User: What chemical problem does this site on a bacterial ArsR-type helix-turn-helix protein pose for a 63-residue helical minibinder?

Target: MKRDIQKQNEEKLCFELAEFFKIFSDSTRIRILNLLKRQELSVGDIAEELKMHQSAISHQLRILKQSRLVKVRREGKNSFYSLDDEHIEIILQYGIDHINERGK

Starting binder: MSEGLKAFLDELEKLPVEHQQITLHAAAGHFKRRAREEGDEELYNAAASVQKMASDYLDKKNS

Folding the sequences together gives this model.
Amino acid sequence: MKRDIQKQNEEKLCFELAEFFKIFSDSTRIRILNLLKRQELSVGDIAEELKMHQSAISHQLRILKQSRLVKVRREGKNSFYSLDDEHIEIILQYGIDHINERGK
Amino acid sequence: MSEGLKAFLDELEKLPVEHQQITLHAAAGHFKRRAREEGDEELYNAAASVQKMASDYLDKKNS
């Protein structure tokens, strides 16, 4: 009855969590996310900081936006990216940074 | 539990308990907010449930 529906909902969330954390397995995406901690940056700013081509950064930002890790604010012709919410910053600080430091 | 989530939880278990709890609670919190913004009541209820279940799971494995 209700328990069967709740079990299905929990499996849906587990799938979403698994897909969500796969995004953190790429070092370029992690570098982008760390740059966006407590700040807003354009594609150009991110590309300059990471010394990468804007097209590569734009591609990664599209993936991050689709996965709800970042959000975009448009101001005229400019797009500014930031972390989707403060939960992403916490995940980076306490989970992802430690996982990357301690192993693969 | 899916293989992806199990793999993630296995990796998370290698962290100090406080970091495990903080990370999992934050991830679930993110999905609760996302589900509420999208009007996805099923995802919201699942996120709240899994947040509690993940916290209990991590506490038991470290106890």

Expert: The site mixes aromatic and aliphatic side chains with charged ones, so a binder must cover greasy surface while giving nearby polar groups partners or water. All structures and effects on binding here are a model's predictions, plausible guesses rather than measurements.

User: The first mutant combines p.Thr23Met, p.His25Asp and p.Ser49Lys. In the binder's second helix, Thr23 touches target Gly95 and hydrogen-bonds to its backbone; His25 and third-helix Ser49 have no regular partner. Does this reduce binding?

Expert: No, predicted binding increases greatly, making this the incumbent, the design to beat. Met23 trades the hydrogen bond for packing against target Ile91, Tyr94 and Gly95, Lys49 reaches target Glu10, and Asp25 stays unengaged. Flexible, nonpolar methionine plausibly suits that patch, but no replacement can be credited alone.

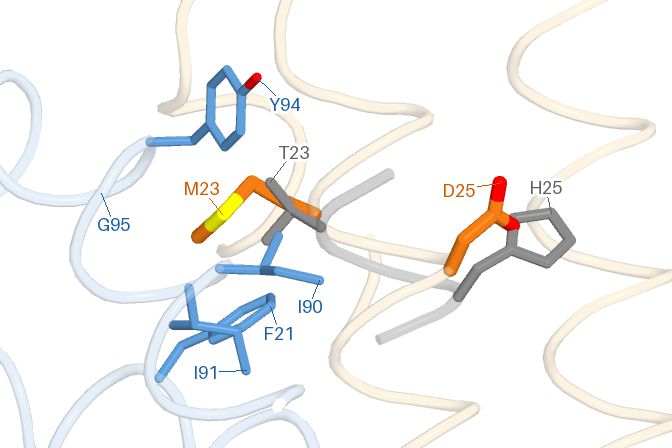
Replacements p.Thr23Met and p.His25Asp near target Phe21, Ile91, Tyr94 and Gly95, with old side chains gray, new ones orange and target residues blue. The close-ups each come from a single predicted structure, whose polar contacts are dashed; the discussion ignores those that don't recur across predictions.

User: Third-helix Leu43 rests on target Leu13. Does p.Leu43Arg tend to improve or spoil binding?

Expert: It improves predicted binding, and this mutant becomes the incumbent. Arg43 still touches Leu13 and forms a salt bridge with target Glu16, which binder Arg34 relinquishes. A long chain with a charged tip probably suits this boundary between greasy and acidic surface.

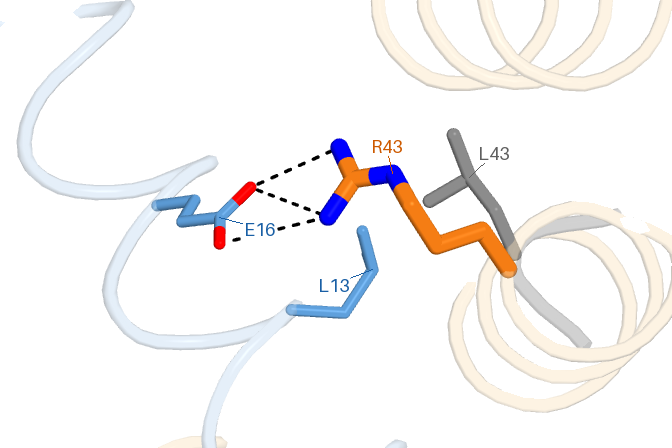
Replacement p.Leu43Arg beside target Leu13 and Glu16.

User: Second-helix Phe31 lies against target Leu13, Glu16, Leu17 and Phe20. Is binding lost with p.Phe31Asn?

Expert: No, it is predicted to be preserved, and the incumbent stays. Asn31 only grazes the two leucines, so the contacts do not explain why losing the ring costs so little.

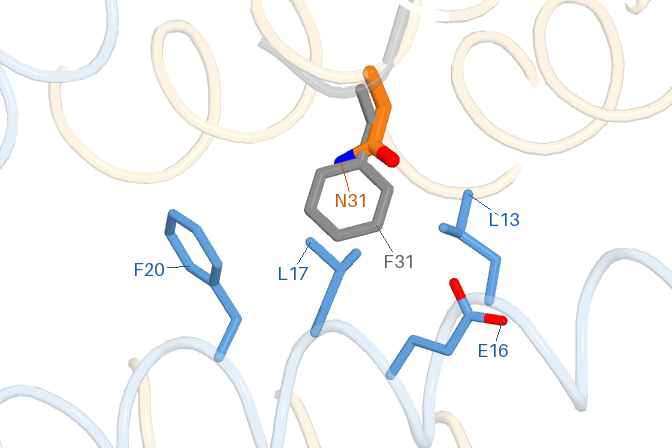
Replacement p.Phe31Asn with target Leu13, Glu16, Leu17 and Phe20.

User: Binder Gly4 hydrogen-bonds through its backbone to target Glu11. Second-helix His30 sits among target Phe20, Arg68, Asp84, His87 and Ile88, hydrogen-bonding to Asp85 and the Arg68 backbone. Is complex formation favoured by p.Gly4Val and p.His30Lys, together with p.Phe31Ile next door?

Expert: It is strongly disfavoured in the prediction. The model finds no reliable placement for this binder, so neither new contacts nor a culprit can be identified.

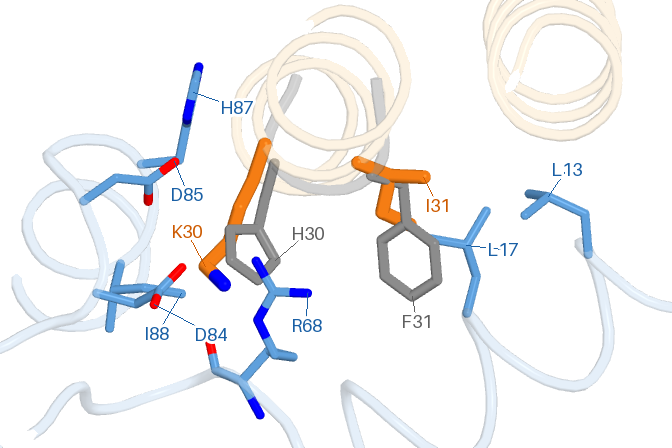
Replacements p.His30Lys and p.Phe31Ile laid onto the earlier pose, near target Leu13, Leu17, Arg68, Asp85 and His87.

User: What is the net effect of changing only that histidine, with p.His30Gln?

Expert: A large predicted loss. Gln30 keeps the bond to the target's Arg68 backbone and bonds to Asp84, but gives up the Asp85 bond and packing against Phe20 and Arg68. The pocket seems to prefer a flat ring that combines packing with hydrogen bonding.

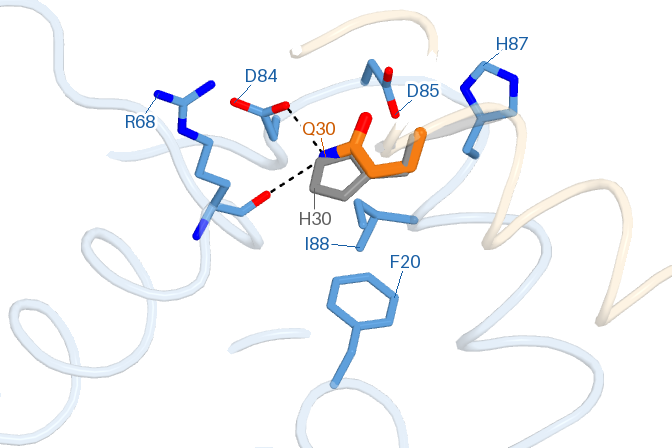
Replacement p.His30Gln among target Phe20, Arg68, Asp84, Asp85, His87 and Ile88.

User: First-helix Leu5 touches target Cys14, second-helix Gly29 brushes target His87, and third-helix Val50 meets target Glu10, Leu13 and Cys14. Do p.Leu5Glu, p.Gly29Thr and p.Val50Trp together reduce binding?

Expert: Yes, predicted binding falls sharply. Glu5 hardly reaches Cys14, Thr29 has no lasting partner, and Trp50 moves to target Leu17. Binder His30 also loses His87. Added bulk may displace the helices, though the blame cannot be divided.

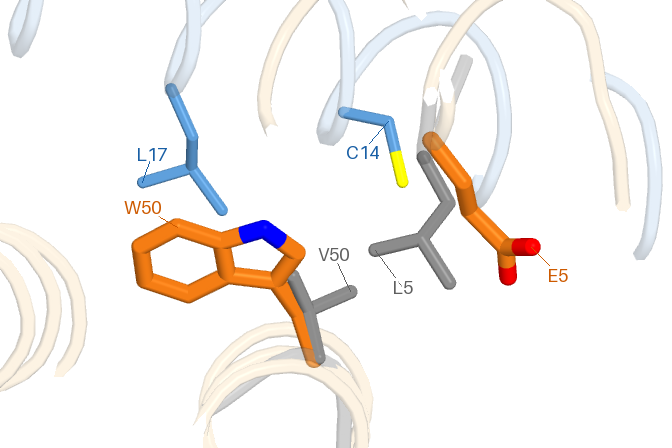
Replacements p.Val50Trp and p.Leu5Glu near target Cys14 and Leu17, with the old binder laid onto the new pose.

User: Second-helix Ile22 leans on target Tyr94, binder Glu37 has no steady partner in the incumbent, and third-helix Glu42 hydrogen-bonds to target Asn9. Do p.Ile22Phe, p.Glu37Asp and p.Glu42Gln improve or spoil binding?

Expert: Together they spoil it, the model predicts. Phe22 adds contact with target Ile90, Asp37 remains unpaired, and Gln42 only skims Asn9. Binder His30 stops packing against target Arg68. Either the larger ring or the lost hydrogen bond could contribute.

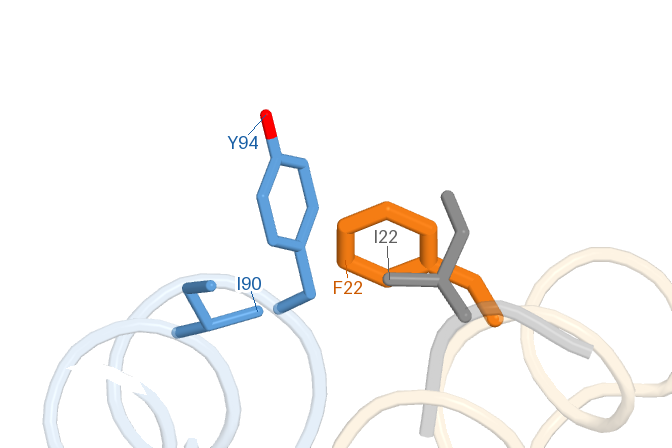
Replacement p.Ile22Phe beside target Ile90 and Tyr94.

User: Is binding lost with p.Gly29Val alone, where the glycine just brushes target His87?

Expert: Yes, predicted binding declines steeply. Val29 presses on His87, while binder His30 loses that contact, as it does in the mutant containing Thr29. A branched side chain here probably crowds the neighbouring histidine's fit.

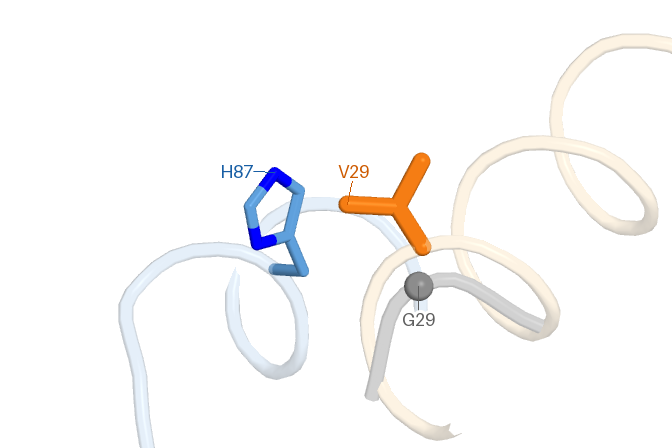
Replacement p.Gly29Val beside target His87.

User: Is complex formation favoured or disfavoured by p.Glu37Lys, at that unpaired position in the second helix?

Expert: Disfavoured, according to the prediction. Lys37 finds no partner either, and binder His30 loses its packing against target Arg68. Repulsion from Arg68 is conceivable, but the contacts establish no cause.

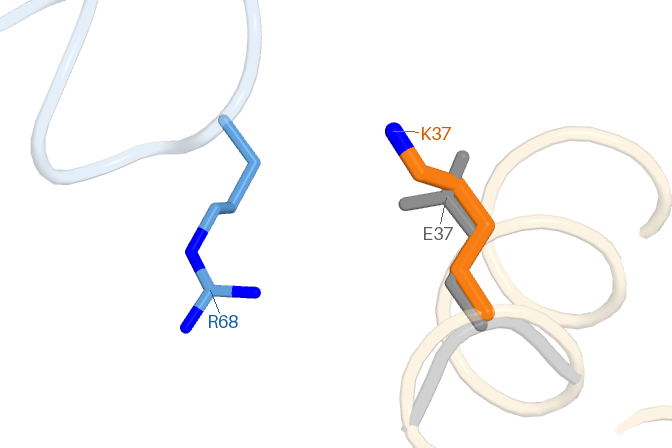
Replacement p.Glu37Lys near target Arg68.

User: What is the net effect of p.Leu5Phe, where the leucine touches target Cys14?

Expert: Essentially none is predicted, so it is not adopted. Phe5 keeps that contact, and binder Phe8 now reaches Cys14 too. Either nonpolar side chain apparently serves.

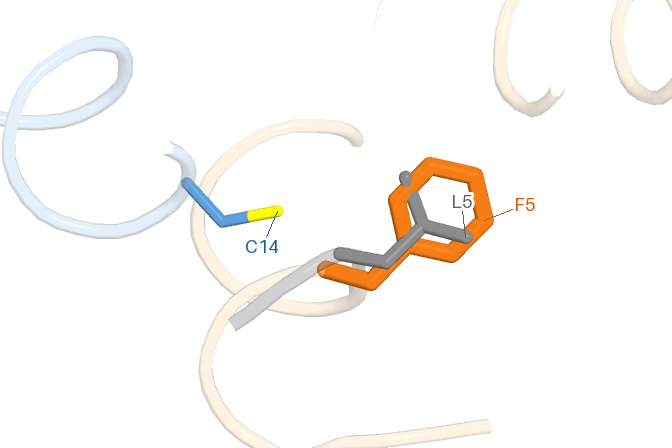
Replacement p.Leu5Phe beside target Cys14.

User: Does p.Phe31Tyr, adding a hydroxyl to the ring against target Leu13, Glu16, Leu17 and Phe20, reduce binding?

Expert: Yes, it reduces predicted binding, although Tyr31 touches the same residues. The hydroxyl may be awkward to accommodate, but the contacts show no reason.

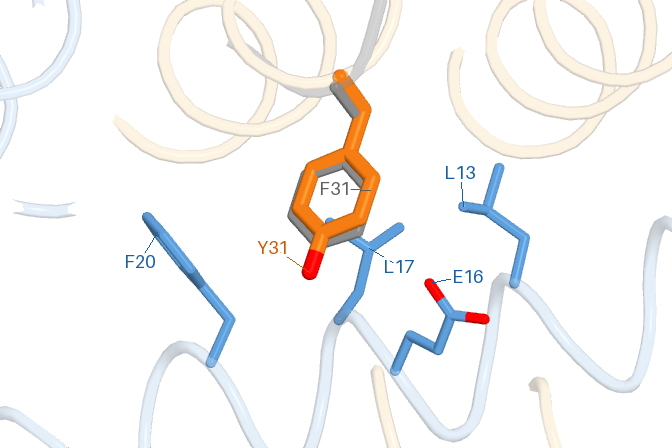
Replacement p.Phe31Tyr with target Leu13, Glu16, Leu17 and Phe20.

User: Does exchanging that ring for an aliphatic chain, p.Phe31Leu, improve or spoil binding?

Expert: It spoils predicted binding badly. Leu31 retains target Leu13 and Leu17 but misses Glu16 and Phe20. Yet asparagine touches even less and is tolerated, so neither contact area nor hydrophobicity explains this position.

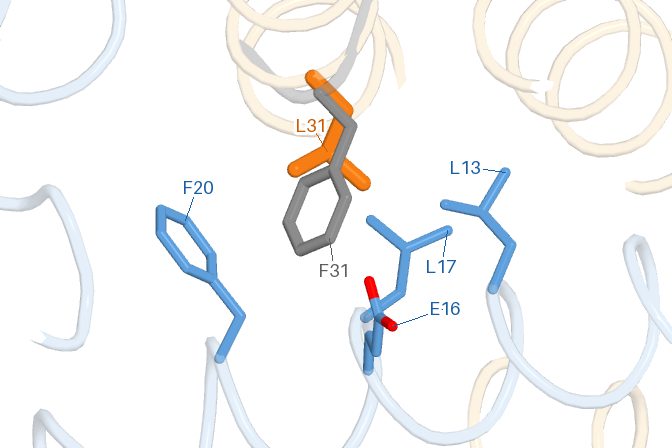
Replacement p.Phe31Leu with target Leu13, Glu16, Leu17 and Phe20.

User: Binder Leu5 touches target Cys14; in the second helix, Ala27 meets target Phe21 and Arg33 forms salt bridges with target Asp84 and Asp85. Is binding lost with p.Leu5Tyr, p.Ala27Phe and p.Arg33Tyr?

Expert: Yes, a steep decline is predicted. Tyr5 keeps Cys14, Phe27 reaches target Phe20, Phe21, Phe24 and Ile91, and Tyr33 swaps the salt bridges for contact with target His87. Binder Met23 loses Phe21 and Ile91. Crowding and lost charge pairing are both plausible causes.

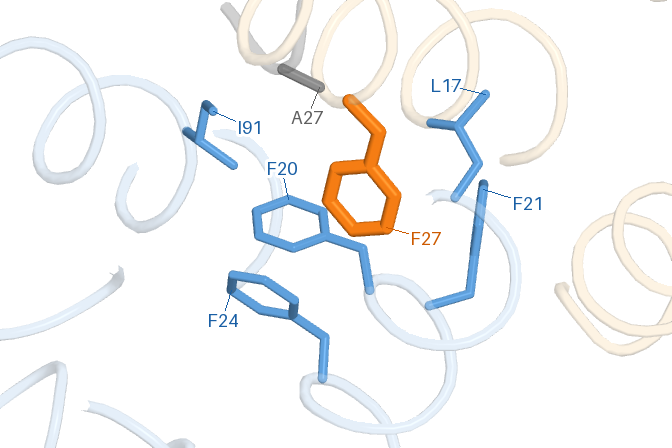
Replacement p.Ala27Phe among target Leu17, Phe20, Phe21, Phe24 and Ile91.

User: First-helix Phe8 covers target Leu17, Ala18 and Phe21. Is complex formation favoured or disfavoured by p.Phe8Lys?

Expert: The model has it disfavoured. Lys8 touches target Ala18, Phe21 and Lys22 but leaves Leu17, and binder Ser2 and Gly4 lose their hydrogen bonds to target Glu11. A charge probably fits this greasy patch poorly and shifts the helix.

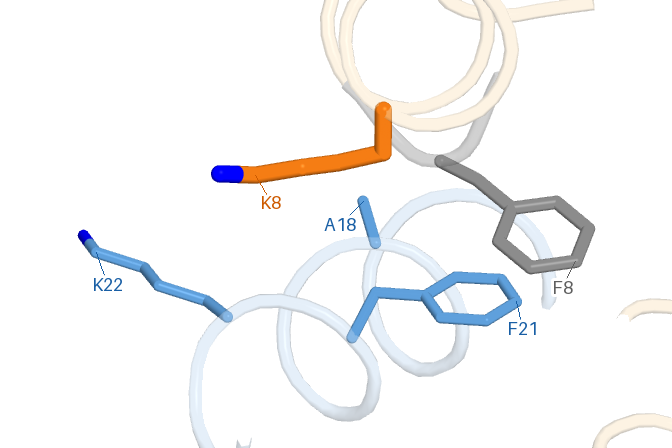
Replacement p.Phe8Lys near target Ala18, Phe21 and Lys22, with the old binder laid onto the new pose.

User: The binder's own Glu11, in its first helix, touches target Ala18, Phe21 and Lys22. Its Ala26 meets target Ile90 and Ile91, and Arg33 pairs with the target aspartates. What is the net effect of p.Glu11Gln, p.Ala26Leu and p.Arg33Asp?

Expert: A large net loss is predicted. Gln11 keeps the same neighbours and Leu26 adds target Tyr94, but Asp33 puts negative charge beside target Asp85. That repulsion is a reasonable suspect, though it is not tested alone.

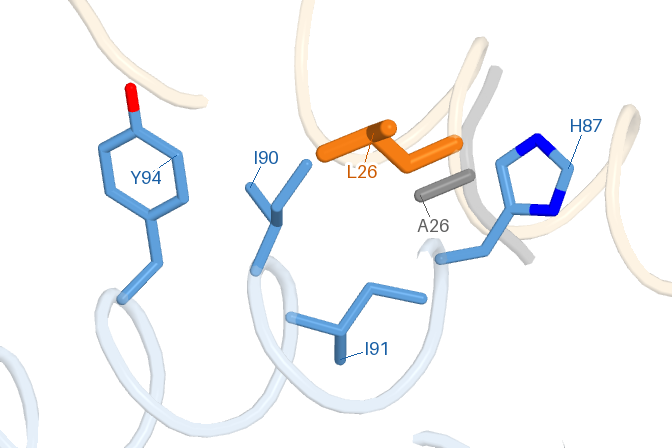
Replacement p.Ala26Leu with target His87, Ile90, Ile91 and Tyr94.

User: Does p.Ile22Trp, where the isoleucine leans on target Tyr94, reduce binding?

Expert: Yes, severely, in the prediction. Trp22 touches Tyr94 and target Ile90, while binder Ala26 loses Ile90. Together with the Phe22 mutant, this suggests that large rings here disturb neighbouring packing.

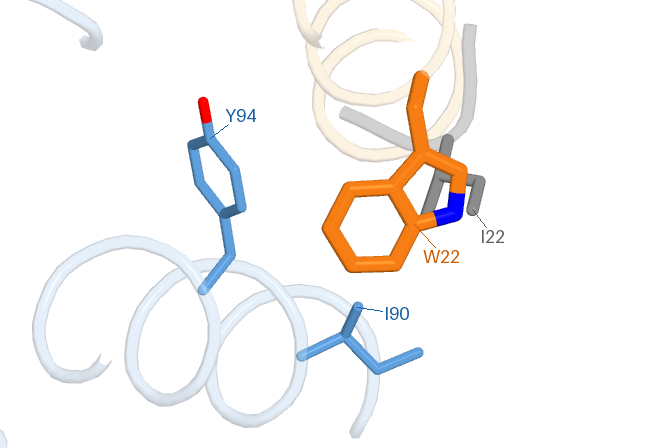
Replacement p.Ile22Trp beside target Ile90 and Tyr94.

User: Pro16, in the loop between the binder's first two helices, touches target His98. Does p.Pro16Ala improve or spoil binding?

Expert: It seems to do neither in the model, and the proline stays. Ala16 has no persistent contact, suggesting that touching His98 contributes little.

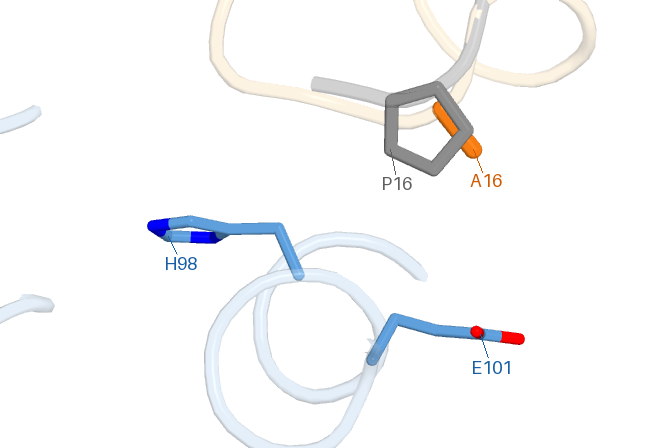
Replacement p.Pro16Ala near target His98 and Glu101.

User: First-helix Ala7 touches target Phe15, binder Glu37 is unpaired, and binder Lys49 lies against target Glu10. Is binding lost with p.Ala7Ser, p.Glu37Arg and p.Lys49Asn?

Expert: No, predicted binding holds, and the incumbent is unchanged. Ser7 keeps Phe15, Arg37 forms a salt bridge with target Asp84, and Asn49 hydrogen-bonds to Glu10. Binder Arg33 loses its Asp85 bridge and His30 its Arg68 packing, so gains and losses may cancel. Positive charge at position 37 is evidently tolerable in this combination.

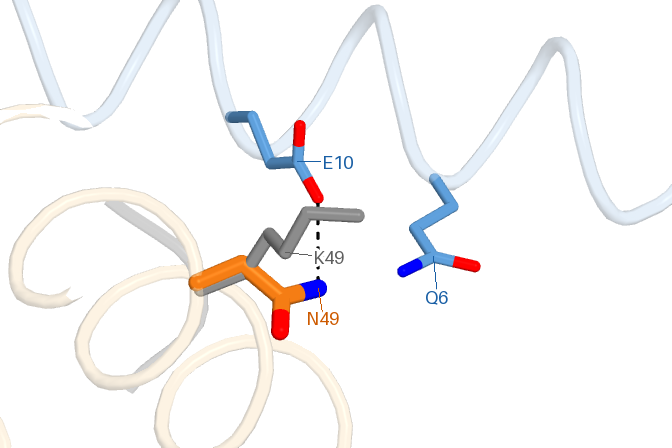
Replacement p.Lys49Asn near target Gln6 and Glu10.

User: Leu15, in the binder's first connecting loop, only grazes target Phe21. Is complex formation favoured or disfavoured by p.Leu15Gln?

Expert: Favoured, by prediction, making this the new incumbent. Gln15 lies against Phe21 and hydrogen-bonds to the backbone of target Ile96, while binder Pro16 shifts from His98 to Ile96. The amide probably helps by satisfying a backbone group that leucine cannot.

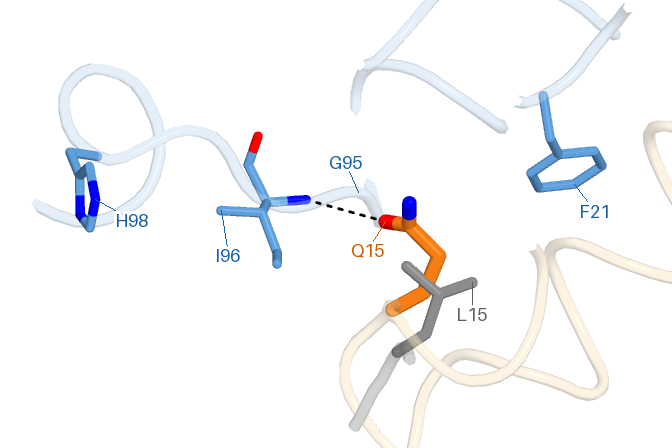
Replacement p.Leu15Gln with target Phe21, Gly95, Ile96 and His98.

User: Which design is best overall?

Expert: That incumbent, carrying p.Leu15Gln, p.Thr23Met, p.His25Asp, p.Leu43Arg and p.Ser49Lys. It is predicted to bind far better than the starting design, with a confidently modelled interface.

Final binder: MSEGLKAFLDELEKQPVEHQQIMLDAAAGHFKRRAREEGDEERYNAAAKVQKMASDYLDKKNS

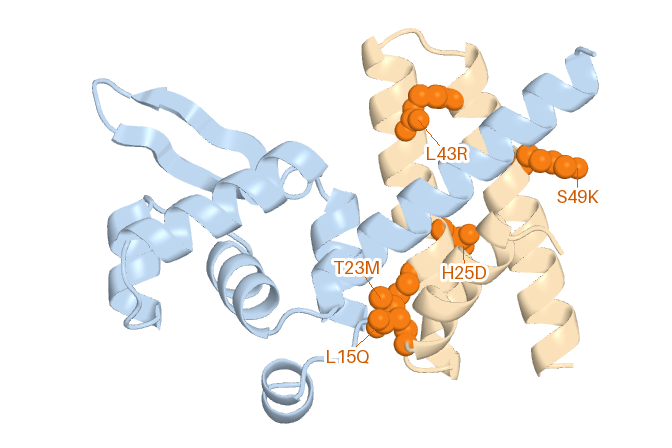
The final complex, with the target pale blue, the binder pale orange and side chains that differ from the start as orange spheres.

User: What does this target want from a binder?

Expert: The predictions favour a snug nonpolar centre, with binder Phe8 over target Leu17, Ala18 and Phe21, and Ile22 and Met23 near target Tyr94, though methionine's benefit is never isolated. They favour His30 in the pocket by target Arg68, Asp85 and His87, with glycine beside it at 29. Phenylalanine at 31 fares better than tyrosine or leucine, while asparagine is an unexplained equal.

Around this centre, they favour side chains that both pack and make polar bonds: Gln15 to the target's Ile96 backbone and Arg43 to target Glu16. Keeping Arg33 opposite target Asp84 and Asp85, and alanines at 26 and 27, looks prudent, although that evidence comes from combined replacements.

They disfavour branching at binder position 29, large rings at 22, glutamine at 30, and lysine at 8 or 37. Extra contacts from a bigger side chain often come at its neighbours' expense, without improving predicted binding.